# Mutating a helical minibinder against a Chryseobacterium galectin

The target, a galectin from Chryseobacterium: MKKIPQKTVKITHFKENNVEVNVIISANTQFGDPHFIINGKRIDDNNLNDDKFSFTIPKADLASDHLLFATSFNINMQVNHLQILINTCRIKFEFPQIPSRNFHFNPFEGKTTDDLSGKFIYGVYKYIKVEL

The starting minibinder: SDDDDDAAAGGAGLSEEEKLELEVMKAMAELVVLNIRDIMKKLELTEEEQAEVVRDLEADLQRVVDNLLSVDAVFDVAGDYVDRVVEIAEENQ

The two are predicted to dock like this:
Amino acid sequence: MKKIPQKTVKITHFKENNVEVNVIISANTQFGDPHFIINGKRIDDNNLNDDKFSFTIPKADLASDHLLFATSFNINMQVNHLQILINTCRIKFEFPQIPSRNFHFNPFEGKTTDDLSGKFIYGVYKYIKVEL
Amino acid sequence: SDDDDDAAAGGAGLSEEEKLELEVMKAMAELVVLNIRDIMKKLELTEEEQAEVVRDLEADLQRVVDNLLSVDAVFDVAGDYVDRVVEIAEENQ
């Protein structure tokens, strides 16, 4: 059985009908234009203007108790640039309404250039468990 | 004997872990199609070449999903299709 990566976001006494989310992707090298899927829905604003994607999640969708975040990276690059990407890439989730729950992670954690060399596309997913 | 299918039947319940894996595989398959389309546009494949690649790619990804193989299998298919697209583009030059 494969361990499913999770991050828990606690939304206690949240009174608004929608949760605002910003996703910021950064690295010390270029990484192309990733695509995003949230709970099976493509996020149409997939350009990284100002390194930020913004979207809103209905609170009713959070009552189903998780968000599946999925993205992919173009990793067709020279080995030295790939090493920089692996070392420095961060995906940050911001919740402007509850900023104490902001979190980040390195989507390449535990990977080496040997793991990824010769590949063009690398997919990453994260379950974000929501506790109301 | 009834070899009715080569994958889990739709009437049989999946475990919670299998449902989550399936959700991930479907999301990753969609991302692969989007990325391959981007690559084909950048390499200037014709509309007919792109349509044929997508049709075949979606069929292969559907087999991976239907057979509950793995997320890694989705990206193995992606690698094969990147190779195919690059080869088509090189032949066009």

The site was mostly β-strand, taking in target residues His35 to Ile37, Leu68 to Asn74 and Ile121 to Tyr127, with Met1, Asp33, Arg42 and Phe120 on loops. Binder helix 1 lay across it, supported by helix 3. All structures and binding effects described here were computed, not measured.

## Step 1: E17V and M28L

The E17V/M28L variant showed a predicted loss in affinity. Binder Val17 still touched target Met1, as the glutamate had. Binder Met28 had lain along target Gly123, Val124 and Tyr125, whereas the shorter, branched leucine reached only Gly123. That reduced coverage may explain the loss, though neither mutation was tested alone.

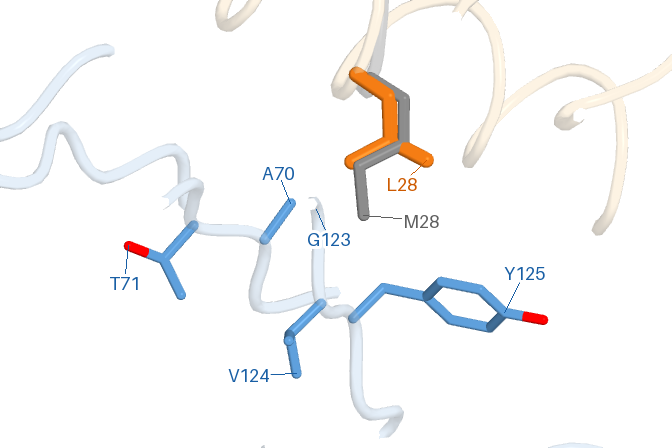
M28L near target Gly123, Val124 and Tyr125, with the old side chain gray, the new one orange and target residues blue. Each close-up shows one of several predicted models, with close polar atoms joined by dashes; some don't hold up in repeat predictions, and the text doesn't count them.

## Step 2: L20V and M28N

For binding, L20V with M28N was predicted to be strongly detrimental. No reliable bound arrangement emerged. In the parent sequence, Leu20 had rested against target Ile4 and Tyr127, and Met28 along the Gly123 strand; shortening both probably removed too much hydrophobic surface.

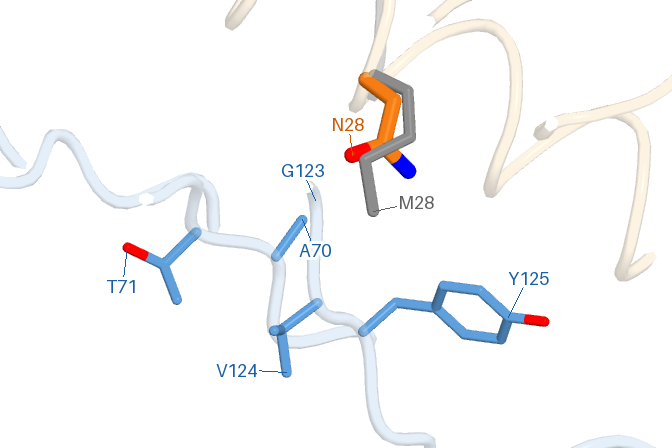
M28N beside target Gly123, Val124 and Tyr125.

## Step 3: E23D and A27H

After E23D and A27H, the modelled interface was plausibly less stable. Binder Glu23 had hydrogen-bonded to target His66 and leaned on Leu68; the shorter aspartate bonded to Tyr127 instead. Binder His27 contacted target Ile37, Leu68 and Ala70, which alanine had only grazed, and bonded to the Gly40 backbone. These additions evidently did not cover the pair's cost.

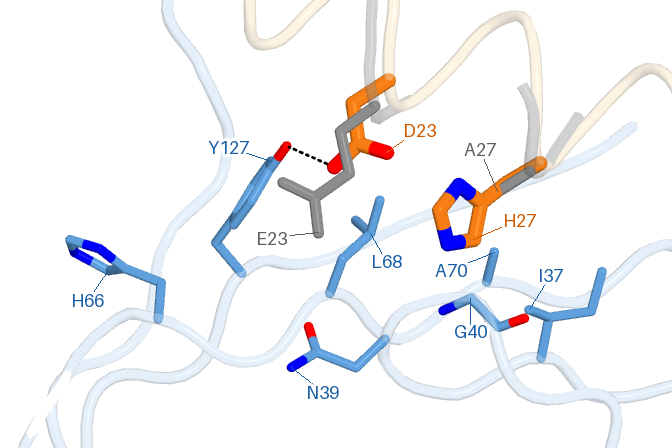
A27H and E23D among target Ile37, Gly40, His66, Leu68 and Tyr127.

## Step 4: V24Y

V24Y gave a computed loss in affinity. The binder's valine had nestled among target Leu68, Tyr125 and Tyr127, but tyrosine kept only Tyr125. The hydrogen bonds from binder Glu23 to target His66 and from the binder Leu20 backbone to target Tyr127 also disappeared, suggesting that the ring displaced this end of the helix.

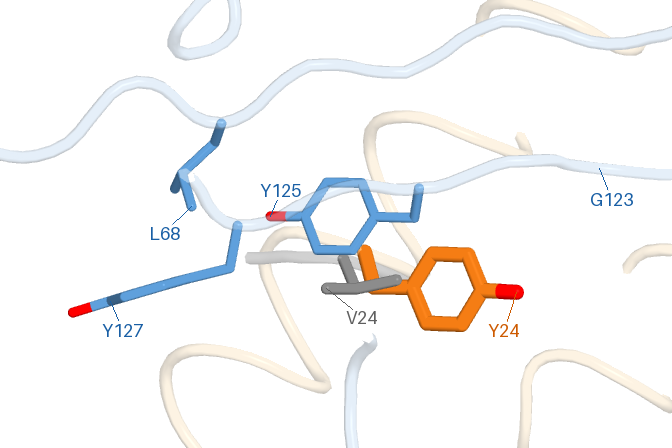
V24Y beside target Leu68, Tyr125 and Tyr127.

## Step 5: L31Q and F75A

Together, L31Q and F75A were predicted to be severely detrimental. The binder could not be placed with confidence. Its Leu31 had sat centrally, against target His35, Ile37, Ala70, Thr71 and Ser72, while its Phe75 had covered target Ile121 and Gly123. Making one polar and truncating the other probably undermined the hydrophobic center.

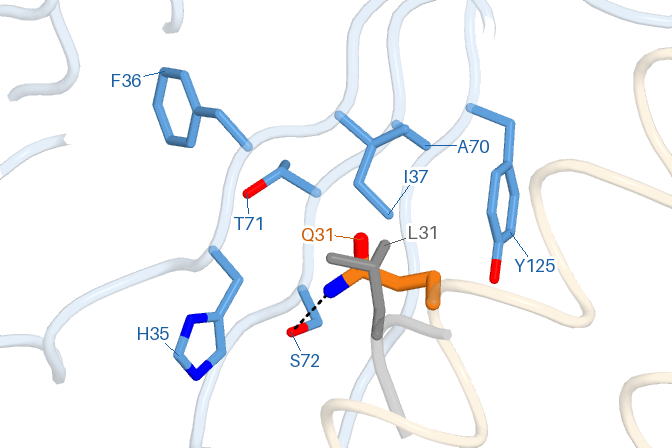
L31Q amid target His35, Ile37, Ala70, Thr71 and Ser72.

## Step 6: A78R

With A78R, the modelled interface looked far less stable. Arginine, on binder helix 3, pressed against target Ile121, which alanine had just brushed. Meanwhile binder Met28, Leu31 and Phe75 lost target Val124, Ser72 and Gly123, respectively. A long, charged side chain seemed to wedge the surfaces apart.

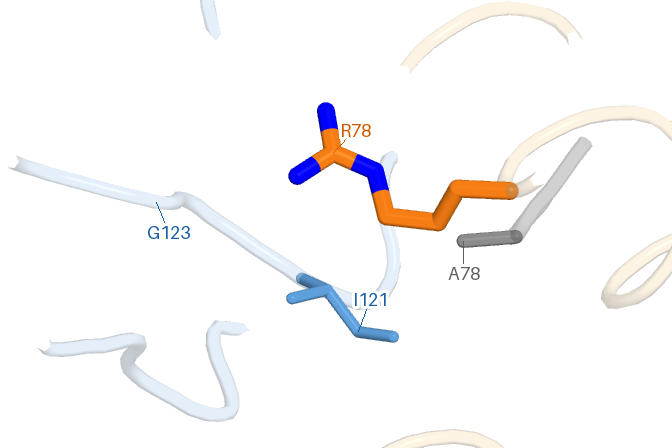
A78R near target Ile121 and Gly123.

## Step 7: L34Q

L34Q brought a predicted drop in affinity. Binder Gln34 met target His35 and Arg42 just as leucine had, so the contacts offered no explanation. Possibly a nonpolar group lay better against the histidine ring and the arginine's aliphatic stem.

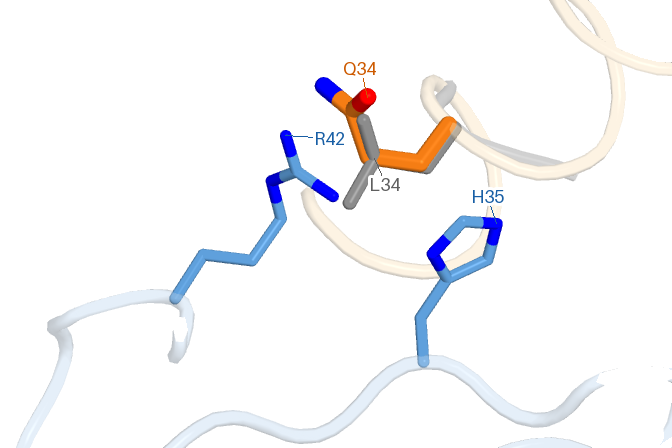
L34Q beside target His35 and Arg42.

## Step 8: N35Q

N35Q was predicted to benefit binding. Binder Asn35 had hydrogen-bonded to target Ser72 and touched Ile121. Glutamine, a methylene longer, kept both, added bonds to the backbone of target Asp33 and Ser72, and reached His35, Phe73 and Asn74. Binder Lys42 also formed a salt bridge with target Asp33, and binder Val82 met target Ile121. The extra length apparently brought the amide within reach of backbone partners, and this variant became the parent sequence.

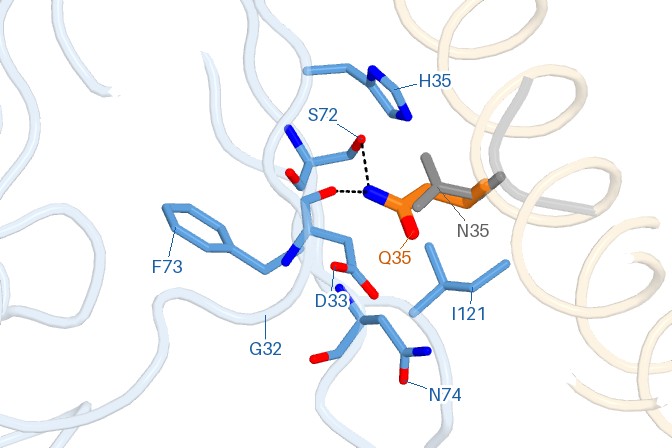
N35Q among target Asp33, His35, Ser72, Phe73, Asn74 and Ile121.

## Step 9: D38Y

D38Y left the modelled interface much less stable. Binder Asp38 had hydrogen-bonded to target His35; tyrosine gave that up and lay against target Asp33, whose salt bridge with binder Lys42 vanished. The ring probably intruded on this polar network.

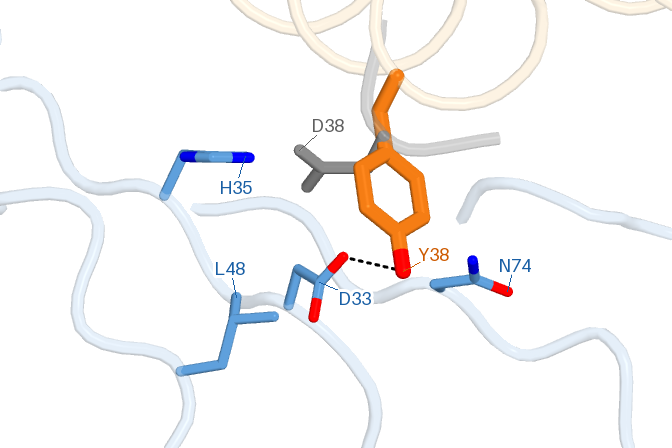
D38Y near target Asp33 and His35.

## Step 10: I39S

I39S produced a large computed loss in affinity. Binder Ile39 had covered target Phe120 and Ile121, while serine made no lasting contact, and binder Val82 lost target Ile121 too. A small hydroxyl side chain presumably left this greasy patch poorly filled.

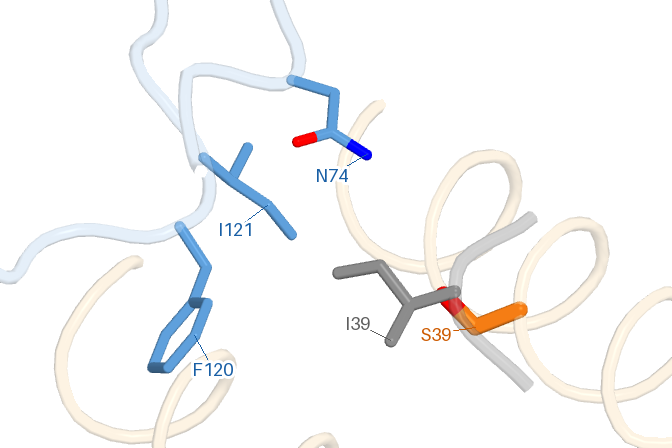
I39S near target Phe120 and Ile121.

## Step 11: L31M and F75M

The combination of L31M and F75M was predicted to be highly detrimental. Binder Met31 retained leucine's partners, and binder position 75 traded target Gly123 for Ile121. Such modest changes did not explain the size of the loss, although flexible methionine may have fitted the central site less snugly.

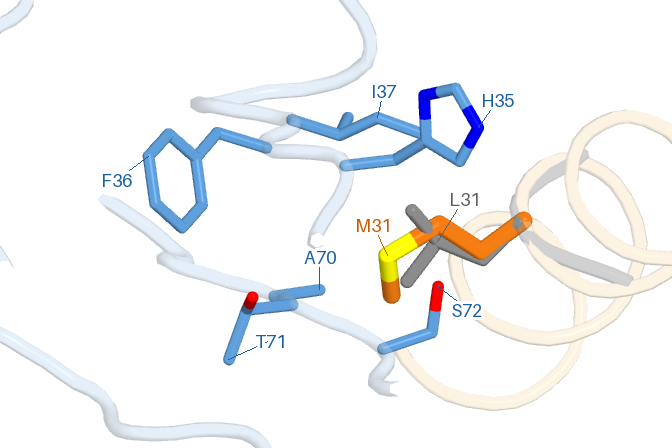
L31M amid target His35, Ile37, Ala70, Thr71 and Ser72.

## Step 12: L34D and Q35N

After L34D and Q35N, the computed interface appeared far less stable. Binder Asp34 kept leucine's neighbors and gained a salt bridge with target Arg42. Reverting binder position 35, however, surrendered the backbone hydrogen bonds, and the bridge from binder Lys42 to target Asp33 went as well. The new charge pair did not compensate.

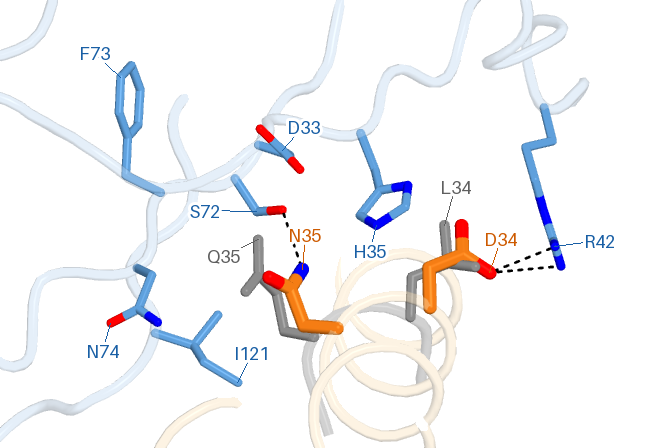
Q35N and L34D near target Asp33, His35, Arg42 and Ser72.

## Step 13: V24F and L34H

The V24F/L34H variant showed a steep predicted loss in affinity. Binder Phe24 added target Ile4 and Lys126 to valine's contacts, and binder His34 added a hydrogen bond to target Arg42. Yet the hydrogen bonds from binder Leu20 and Glu23 broke, as with V24Y, again hinting that a ring at position 24 was too bulky.

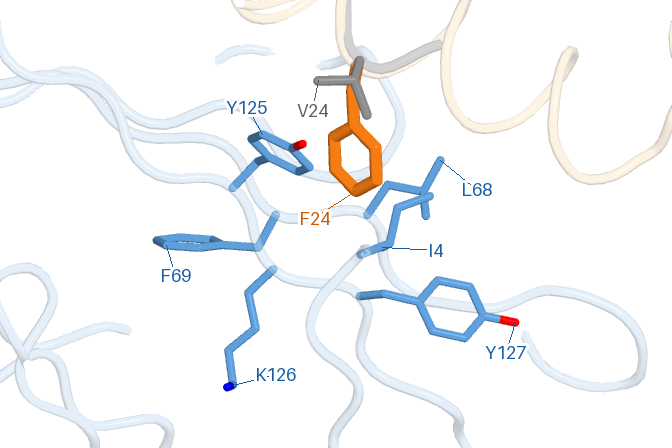
V24F among target Ile4, Leu68, Tyr125, Lys126 and Tyr127.

## Step 14: G11A and F75M

G11A with F75M was predicted to be beneficial. Binder position 11, in a loop, made no persistent contact before or after. Binder Phe75 had rested on target Gly123, whereas methionine only skimmed Met1, Ile121 and Gly123. Binder Met28 and Val71 picked up target Met1, while Met28 lost target Val124 and Tyr125, and binder Val24 lost target Tyr127. This reshuffling did not clearly explain the gain, nor could either mutation be credited alone. Both entered the parent sequence, and F75M's presence here cast suspicion on L31M in step 11.

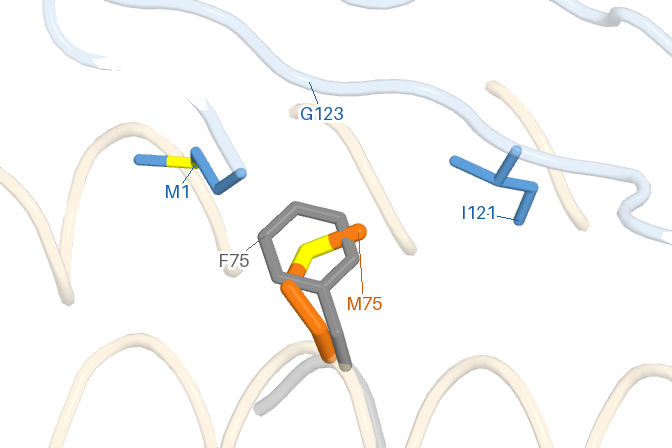
F75M near target Met1, Ile121 and Gly123.

## Step 15: L31K and K42L

With L31K and K42L, the interface was predicted to be much less stable. No credible docking was found. The pair put a charge at binder Leu31's largely nonpolar seat and removed the binder's salt-bridge partner for target Asp33; either could have been costly.

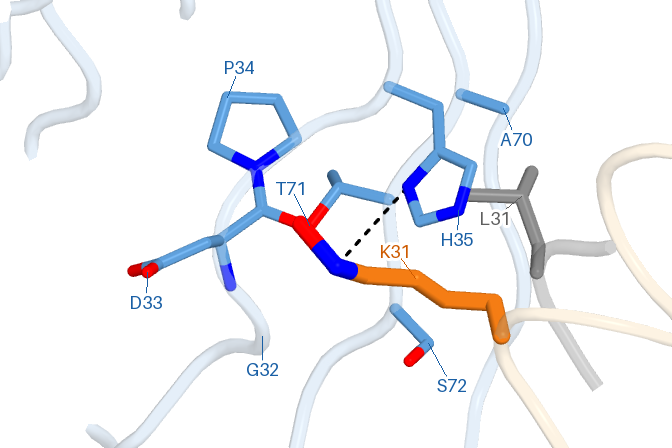
L31K near target His35, Ala70, Thr71 and Ser72.

## Step 16: K42Y

K42Y caused a large loss in computed affinity. The binder's tyrosine found no stable partner in place of lysine's salt bridge to target Asp33. Binder Met28 and Val71 also left target Met1, although contacts with target Val124, Tyr125 and Tyr127 returned. This supported a role for the positive charge.

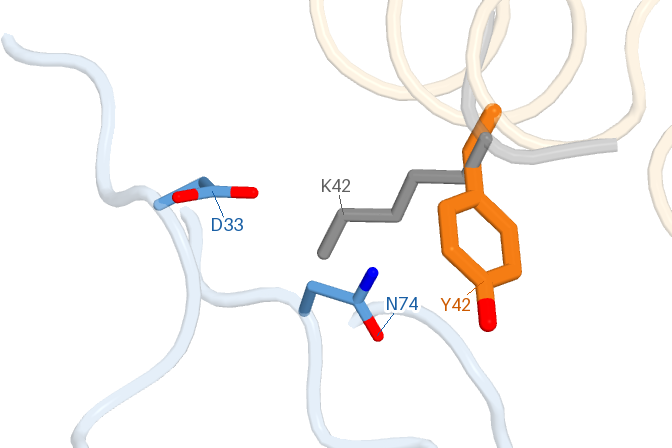
K42Y near target Asp33 and Asn74.

## Step 17: E30D and Q35M

E30D with Q35M was predicted to be very detrimental. Binder Asp30 still touched target Ile37, as glutamate had. Binder Met35 lay against target Ser72, Phe73, Asn74 and Ile121 but lacked glutamine's hydrogen bonds, and the salt bridge to target Asp33 was lost again. Length without the amide seemed insufficient, though E30D may have contributed.

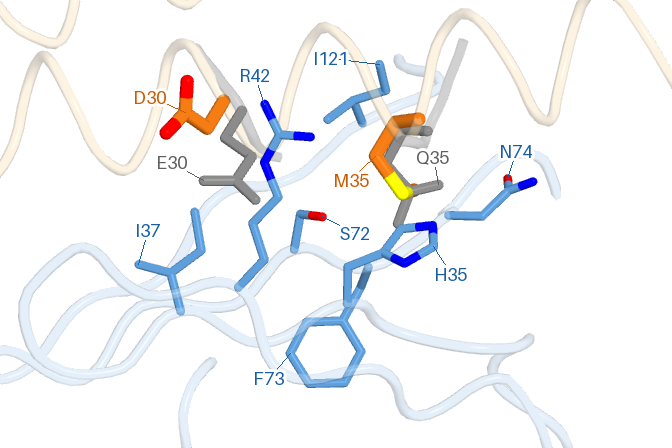
Q35M and E30D near target Ile37, Ser72, Phe73, Asn74 and Ile121.

## Step 18: A27I

A27I made the modelled interface far less stable. The binder's isoleucine pressed on target Ile37 and Leu68, where alanine had made only glancing contact, while binder Met28 and Val71 lost target Met1. As with histidine here, added bulk may have disturbed the helix's seating.

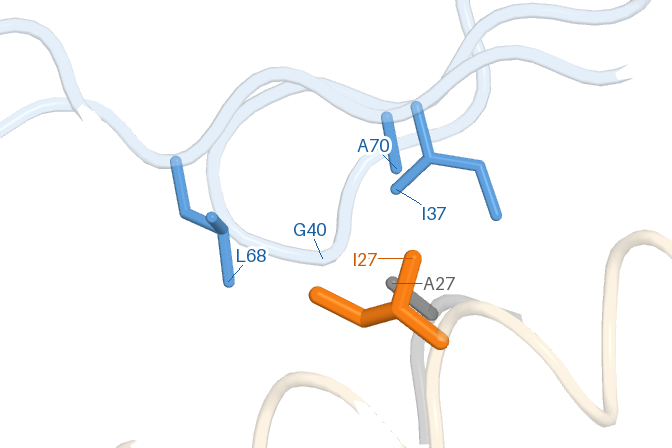
A27I among target Ile37, Gly40, Leu68 and Ala70.

## What the target wants from a binder

The best design came from step 14 and carried G11A, N35Q and F75M. Its interface was modelled with confidence, and its predicted binding was far better than the starting design's.

Its sequence: SDDDDDAAAGAAGLSEEEKLELEVMKAMAELVVLQIRDIMKKLELTEEEQAEVVRDLEADLQRVVDNLLSVDAVMDVAGDYVDRVVEIAEENQ

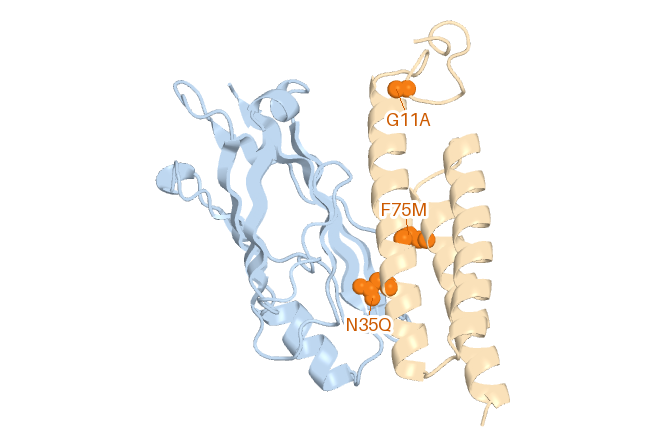
The final complex, with the target pale blue, the binder pale orange and side chains that differ from the start as orange spheres.

The predictions favored a close-fitting hydrophobic face on binder helix 1: Leu31 at the center, compact Val24 against target Leu68 and Tyr125, Met28 over target Gly123, Leu34 against target His35 and Arg42, and Ile39 on target Phe120 and Ile121. The evidence for Met28 and Leu31 came only from paired mutations. Helix 3 supplied further nonpolar cover, with methionine acceptable at position 75.

Around that face, they favored precisely placed polar groups: binder Gln35 reaching target Ser72 and the Asp33 backbone, binder Asp38 bonding to target His35, and binder Lys42 pairing with target Asp33. The best design also kept the hydrogen bonds from binder Leu20 and Glu23 to target Tyr127 and His66.

They disfavored rings at binder positions 24, 38 and 42, bulk in place of Ala27 or Ala78, and polar replacements at 31, 34 or 39. Added contacts generally failed to help the predicted binding when established ones were lost with them.